The starting design was a 126-residue nanobody set against a DUF6881 domain-containing protein from Clostridium, with CDR3 making most of the contact and CDR2 helping from one side. Every structure and outcome here was predicted by a model, not measured in an experiment.

Target sequence, possibly one domain of the protein: MEYVKYIWIHNFEDEPILIYSELDKERNETRKVEFYKNGKTGCATDRMKHHTFLGLEPMPSIEQINEFEEFFAIPISNEEFEIVWKENAQKIIEKVHQE

Starting nanobody: QVQLVESGGGLVQAGDSLRLSCAASGRTSSIYLMAWFRQAPGKEREFVAAINRSGGRKYYADSVRGRFTISKDNAKNTVNLRMNSLKSEDTAIYYCAASVDRTSFLFRFPEQYDYWGQGTQVTVSS

Predicted structure:
């Protein structure tokens, strides 16, 4: 698995400003957490969608995304991803299962 | 399926304006993002502009920002590209593209787009 953080600089209210993605060997998203300017969050897996969706195509390389000034993509550790996942997605998943 | 047909290309002089149109037909309700790409001879296809389904969000390549305007006519299922202050480096085949994927931050990447038109030639002479 590979883990990437994407920062997207824009002024839109309904697009994320920060995206965390877990990628398999083919660079398909397997888990995602998104953050919006208004503090809304979204998360997704292959079986769960909350305010967002997994991409349908393999993610471009970090180098390809970073060619554009409004994007900043960096590799992160699995530990950093798991902290973000626990804080933002785990609670949503637990609420769904408790009902 | 979705079919895309471009129109409005032609030969113009530097400094002129031109308007391209892309008519979408078929299952157009599945489209989340429409874009224009262009390809000059010997170069890779490059992003020009994109517009989301509502028409409220527009994206531009830096090379065209301030000169080109993308807009949408939902009643006619058309997307337009108004190109002002044309330069010789704008000479290319312009392609309309459409994506059914909601991952909008990848709007610059041709691989994001599922449907493509045949292209329309724009030639800007000095």
């Amino acid at each position: 698995m590979e883990y990437v953080k994407y920062i997207w600089i824009h002024n839109f209210e309904d697009e994320p400003i920060l995206i965390y993605s877990e990628l398999d060997k083919e660079r398909n998203e397997t888990r995602k957490v998104e953050f919006y300017k208004n503090g809304k969050t979204g998360c997704a897996t292959d079986r769960m969608k909350h305010h967002t969706f997994l991409g349908l195509e393999p993610m471009p390389s970090i180098e390809q995304i970073n060619e554009f000034e409004e994007f900043f993509a960096i590799p992160i550790s699995n530990e950093e991803f798991e902290i973000v996942w626990k804080e933002n997605a785990q609670k949503i998943i637990e609420k769904v299962h408790q009902e | 399926q979705v079919q895309l047909v471009e129109s409005g290309g032609g030969l113009v002089q530097a400094g002129d304006s031109l308007r391209l149109s892309c008519a979408a037909s078929g299952r157009t309700s599945s489209i989340y993002l429409m874009a224009w790409f262009r390809q000059a001879p010997g170069k890779e296809r490059e992003f020009v502009a994109a517009i989301n389904r509502s028409g409220g969000r527009k994206y531009y390549a830096d090379s065209v920002r301030g000169r080109f305007t993308i807009s949408k006519d939902n009643a006619k299922n058309t997307v337009n590209l108004r190109m002002n202050s044309l330069k010789s480096e704008d000479t290319a085949i312009y392609y309309c593209a459409a994506s059914v994927d909601r991952t909008s931050f990848l709007f610059r990447f041709p691989e994001q787009y599922d449907y493509w038109g045949q292209g329309t030639q724009v030639t800007v002479s000095s």

Numbering runs sequentially along each chain, without an antibody scheme. In CDR3, the binder's F105, L106, F107 and F109 covered a greasy stretch of the target that included W8, I19, M59, P60 and F68. In CDR2, its R57 and Y59 reached the target's F12, D14 and E15. Each round made swaps in the reference, meaning the best design so far.

Round one tried Y59→I + D101→W + R108→F, and predicted binding strength was lower than for the starting design. The old side chains had supplied, respectively, a hydrogen bond to the target's E15, another to its L56 backbone and a salt bridge with its E70. None of the replacements could make those bonds, but the variant had no reliable pose and no single swap could be blamed.

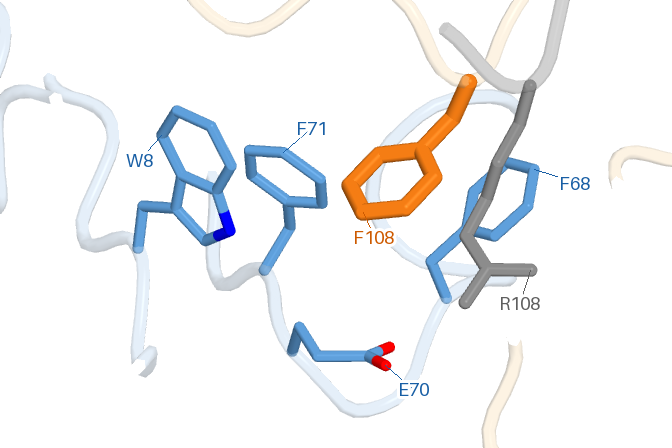
R108→F near the target's W8, F68, E70 and F71, with the old side chain gray, the new one orange and target residues blue. Throughout, dashed lines are the polar contacts of just the one model drawn; only those that persist from model to model count as bonds in the text.

Next came S104→K, which likely disfavored complex formation. The serine had hydrogen-bonded to the target's E15. Lysine might seem a natural partner for a glutamate, yet the model could not place this variant with confidence. Perhaps the site needed a short hydrogen-bond donor.

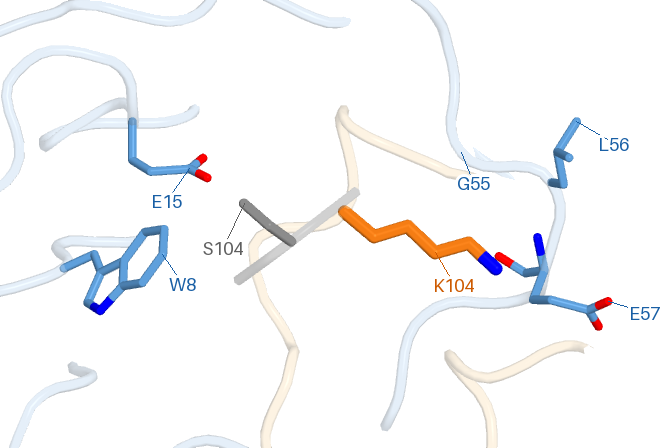
S104→K with the target's W8, E15, G55, L56 and E57.

Our model estimated that L106→Q diminished binding. Leucine had rested on the target's M59 and P60, both nonpolar, and a polar amide probably made a poor cover for them. The new pose was too uncertain to read.

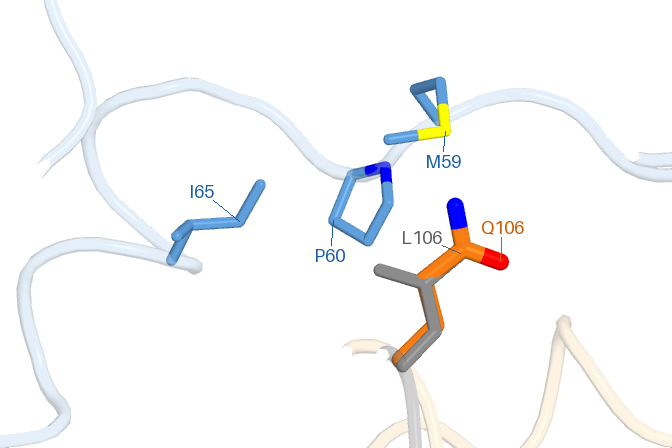
L106→Q beside the target's M59, P60 and I65.

With F105→S, the predicted hold on the target was looser than the reference's. The phenylalanine had nestled among the target's Y6, W8, I19, M59 and F71. No dependable pose emerged, but a small polar serine would presumably leave that hydrophobic pocket unfilled.

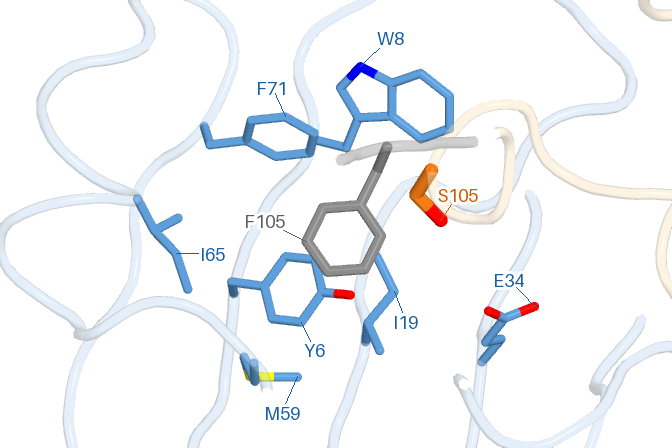
F105→S among the target's Y6, W8, I19, E34, M59, I65 and F71.

When Y59→V + S104→D + F105→V was made, predicted affinity slipped. Together these removed the tyrosine and serine that bonded to the target's E15, put a negative charge in the serine's place and shrank the pocket-filling side chain. Any of them could have hurt, and the binder's placement was again unresolved.

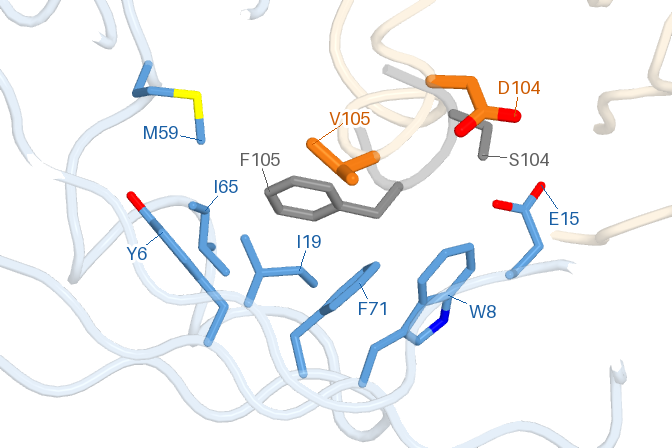
F105→V and S104→D, laid onto the earlier design's pose, with the target's W8, E15, I19 and neighbors.

Round six tested F107→Y, and predicted binding strength was far higher than for the reference. Phenylalanine had leaned on the target's W8. Tyrosine kept that contact, packed against the target's E70 too and hydrogen-bonded to it, while the binder's T103 picked up a contact with the target's F53. The position apparently suited a ring with a polar tip, able to serve both a greasy neighbor and an acidic one. This design became the reference.

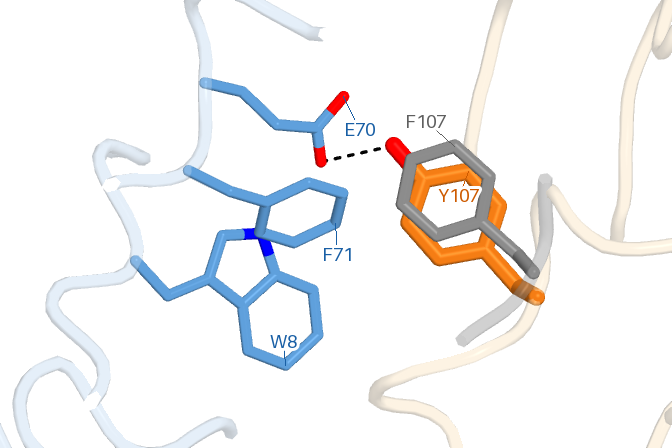
F107→Y with the target's W8, E70 and F71.

The combination K58→L + R102→I + Y107→N likely disfavored complex formation, and by a wide margin. K58 had only grazed the target's F12, R102 had lain against its F53, and Y107 had linked its W8 and E70. Losing the tyrosine ring was a plausible cause, though three swaps and no trustworthy pose left that unproven.

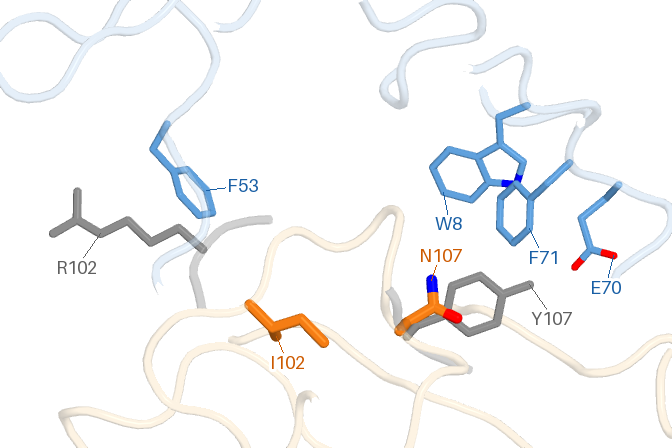
Y107→N and R102→I with the target's W8, F53, E70 and F71.

For Q112→L, the model estimated diminished binding. Both glutamine and leucine merely brushed the target's E57. The binder's T103 lost its contact with the target's F53, but nothing at the swapped position explained the drop.

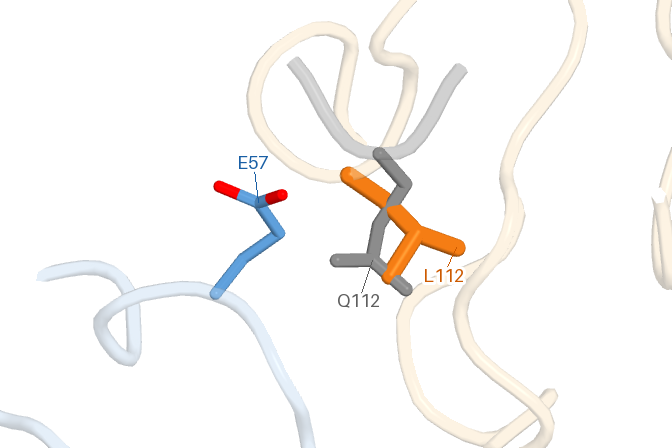
Q112→L near the target's E57.

Judged against the reference, T103→I + F105→Y + D114→E had a far looser predicted hold. Isoleucine kept the target's F53 and added its G55, while glutamate, like aspartate, sat near the target's like-charged E57. Y105 gained hydrogen bonds to the target's E29 and K32 but gave up packing on its Y6 and I65. The hydroxyl may have drawn the ring out of its best fit, although that swap was not isolated.

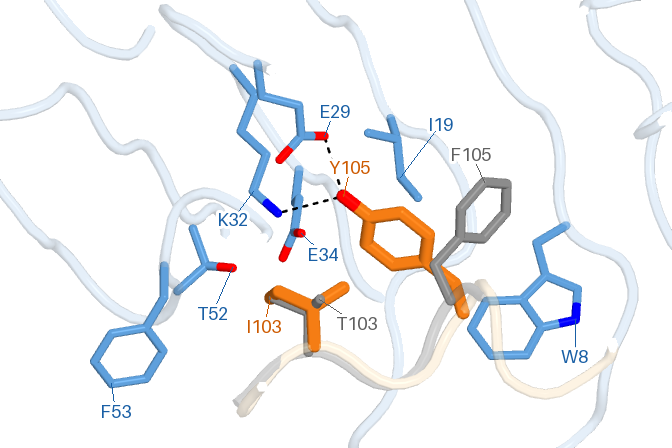
F105→Y and T103→I with the target's W8, I19, E29, K32, F53 and neighbors.

With R57→N in CDR2, predicted affinity climbed. Arginine had packed on the target's F12 and formed a salt bridge with its D14. Asparagine stayed on F12 and hydrogen-bonded to both D14 and E15. A compact amide seemingly fitted this acidic loop better than a long, flexible charged chain. The swap joined Y107 in the reference.

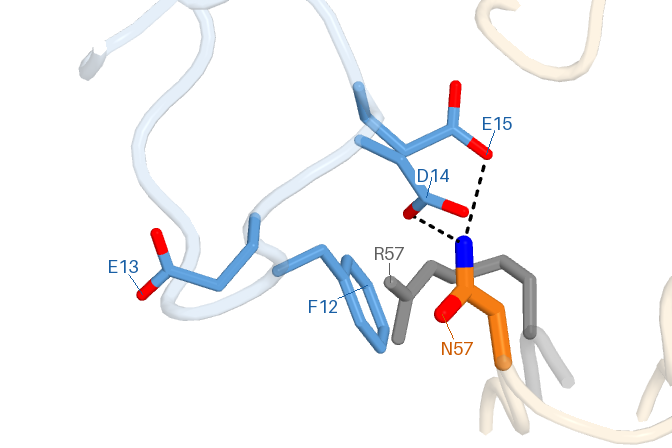
R57→N beside the target's F12, E13, D14 and E15.

Binding strength for L106→R + F109→I + D114→F was predicted to be lower than for the reference. Arginine kept leucine's contacts and bonded to the backbone of the target's E57, and F114 packed on that glutamate. But where F109 had spanned the target's P60, Q64, I65 and F68, isoleucine reached only P60. The binder's N57 and Y59 also lost their bonds to the target's E15, and its R102 came near the target's like-charged K40. These costs apparently outweighed the gains.

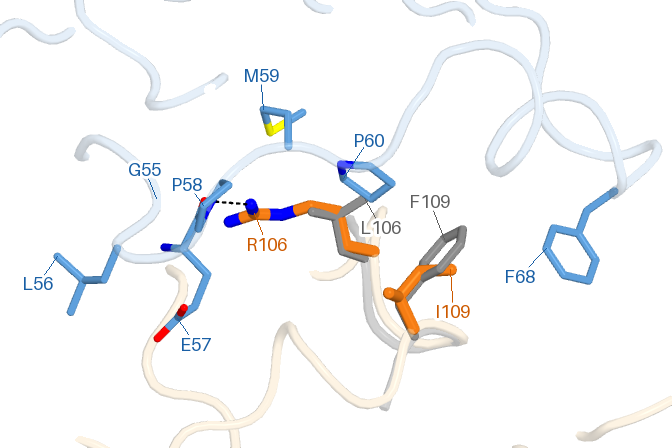
L106→R and F109→I with the target's E57, M59, P60, F68 and neighbors.

Round twelve brought N52→K + T103→N + Q112→L, which likely favored complex formation. N52 had hardly reached the target's D14, whereas lysine formed salt bridges with both D14 and E15, and the binder's N57 let go of E15. Position 103 traded the target's F53 for its G55, and L112 only skimmed its E57. Elsewhere, the binder's D101 bonded to the target's E57 backbone and F105 packed on the target's I65. Since Q112→L had fared worse alone, the lysine was an appealing explanation, but it was never tested separately. All three swaps were carried forward.

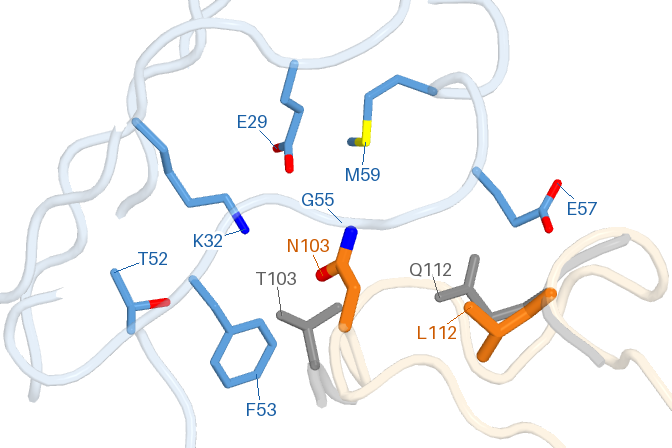
T103→N and Q112→L with the target's F53, G55, E57 and neighbors.

Our model estimated that G55→S + E111→G + D114→A boosted binding. The binder's G55 had made no steady contact, and serine there hydrogen-bonded to the target's D14. The other swaps removed two negative charges near the target's E57, though the binder's N103 lost its touch on the target's G55. The new bond, reduced repulsion or both could account for the gain. This became the reference.

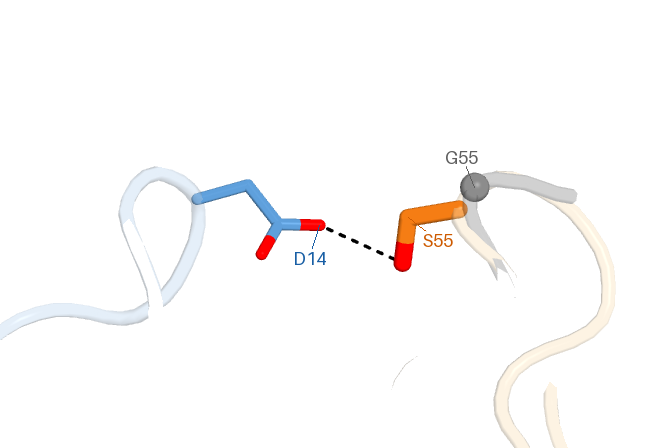
The binder's G55→S beside the target's D14.

After S104→G, the predicted hold was looser than the reference's. The hydrogen bond to the target's E15 vanished, and glycine made only a glancing contact with its W8. The binder's N103 found the target's E29 and G55, but F105 came off the target's I65 and R108 off its F71. As lysine had also done worse here, serine's small size and hydroxyl probably both mattered.

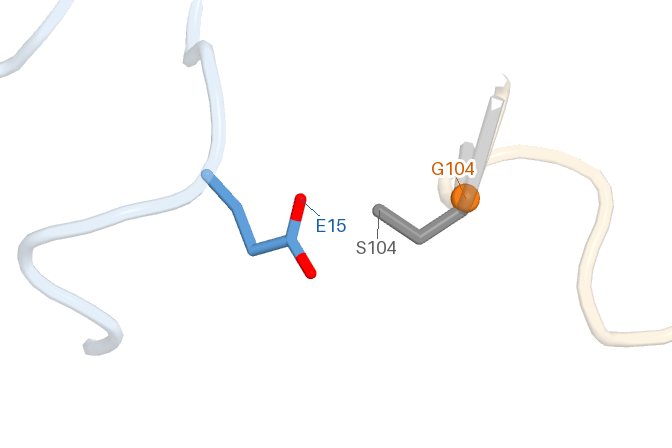
S104→G near the target's E15.

When L106→M was made, predicted affinity was about the same. Methionine covered the target's M59 and P60 as leucine had, and extra packing by the binder's R108 and F109 brought no clear benefit. Set beside the glutamine result, this suggested that nonpolar character mattered more than exact shape. The reference kept leucine.

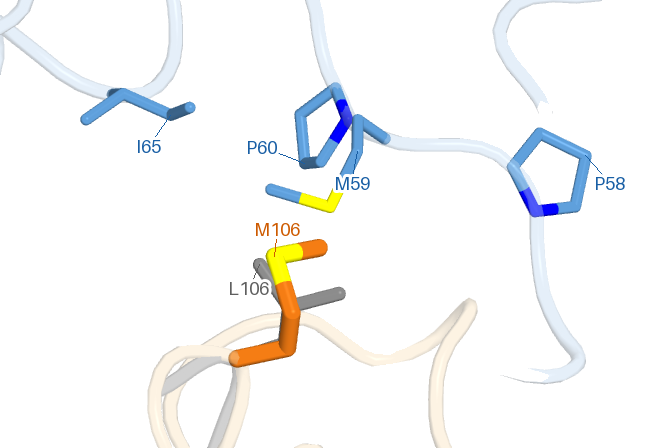
L106→M with the target's P58, M59, P60 and I65.

Predicted binding strength for R102→W + R108→Y + G111→K was lower than for the reference. Tryptophan lay on the target's F53 as arginine had, and lysine, like glycine, scarcely met its E57. Y108 retained the target's F68 and F71 but replaced the salt bridge to its E70 with a hydrogen bond and packing. Losing that charge pair may have been the cost, though the other swaps could have contributed.

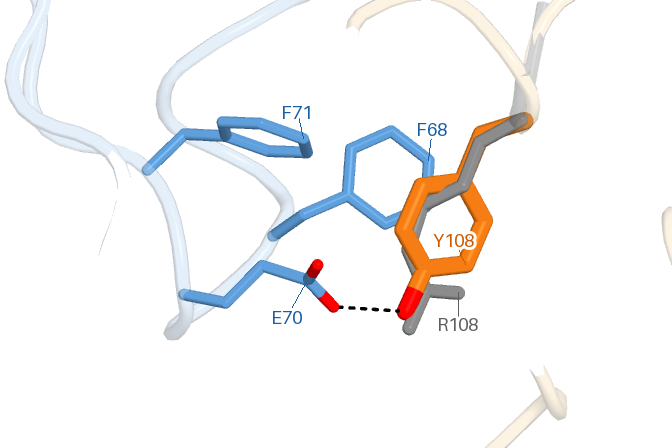
R108→Y with the target's F68, E70 and F71.

The best design overall came from round thirteen. It carried N52→K, G55→S, R57→N, T103→N, F107→Y, E111→G, Q112→L and D114→A, had a confidently modelled interface, and was predicted to bind far better than the start.

Final nanobody: QVQLVESGGGLVQAGDSLRLSCAASGRTSSIYLMAWFRQAPGKEREFVAAIKRSSGNKYYADSVRGRFTISKDNAKNTVNLRMNSLKSEDTAIYYCAASVDRNSFLYRFPGLYAYWGQGTQVTVSS

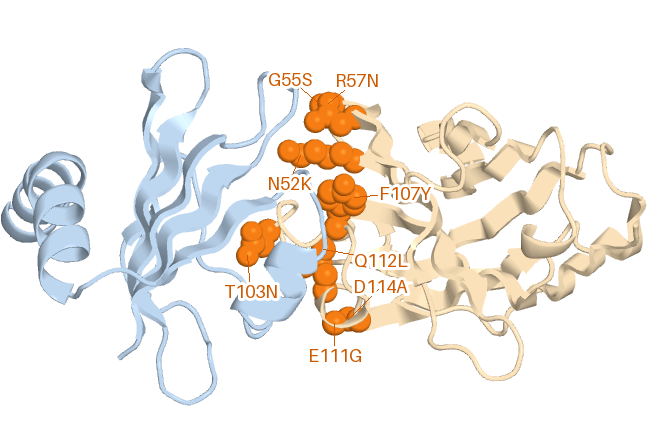
The whole final complex, with the target pale blue, the binder pale orange and side chains that differ from the start as orange spheres.

For this target, the predictions favored a hydrophobic center with well-placed polar partners around it. The center took phenylalanine at binder position 105 for the pocket around the target's W8 and I19, leucine or methionine at 106 over its M59 and P60, and phenylalanine at 109 against its I65 and F68. Tyrosine at 107, linking the target's W8 and E70, gave the clearest single gain, with arginine at 108 pairing with the same glutamate. The target's acidic D14 and E15 were best served by the binder's K52, S55, N57, Y59 and S104, while the binder's D101 held the target's backbone at L56 and E57.

The predictions argued against smaller or more polar residues at 105, a polar one at 106, and replacing the serine at 104. Less certainly, because the evidence came from combined swaps, they also discouraged shrinking 109, removing the charge at 108 and leaving acidic side chains near the target's E57.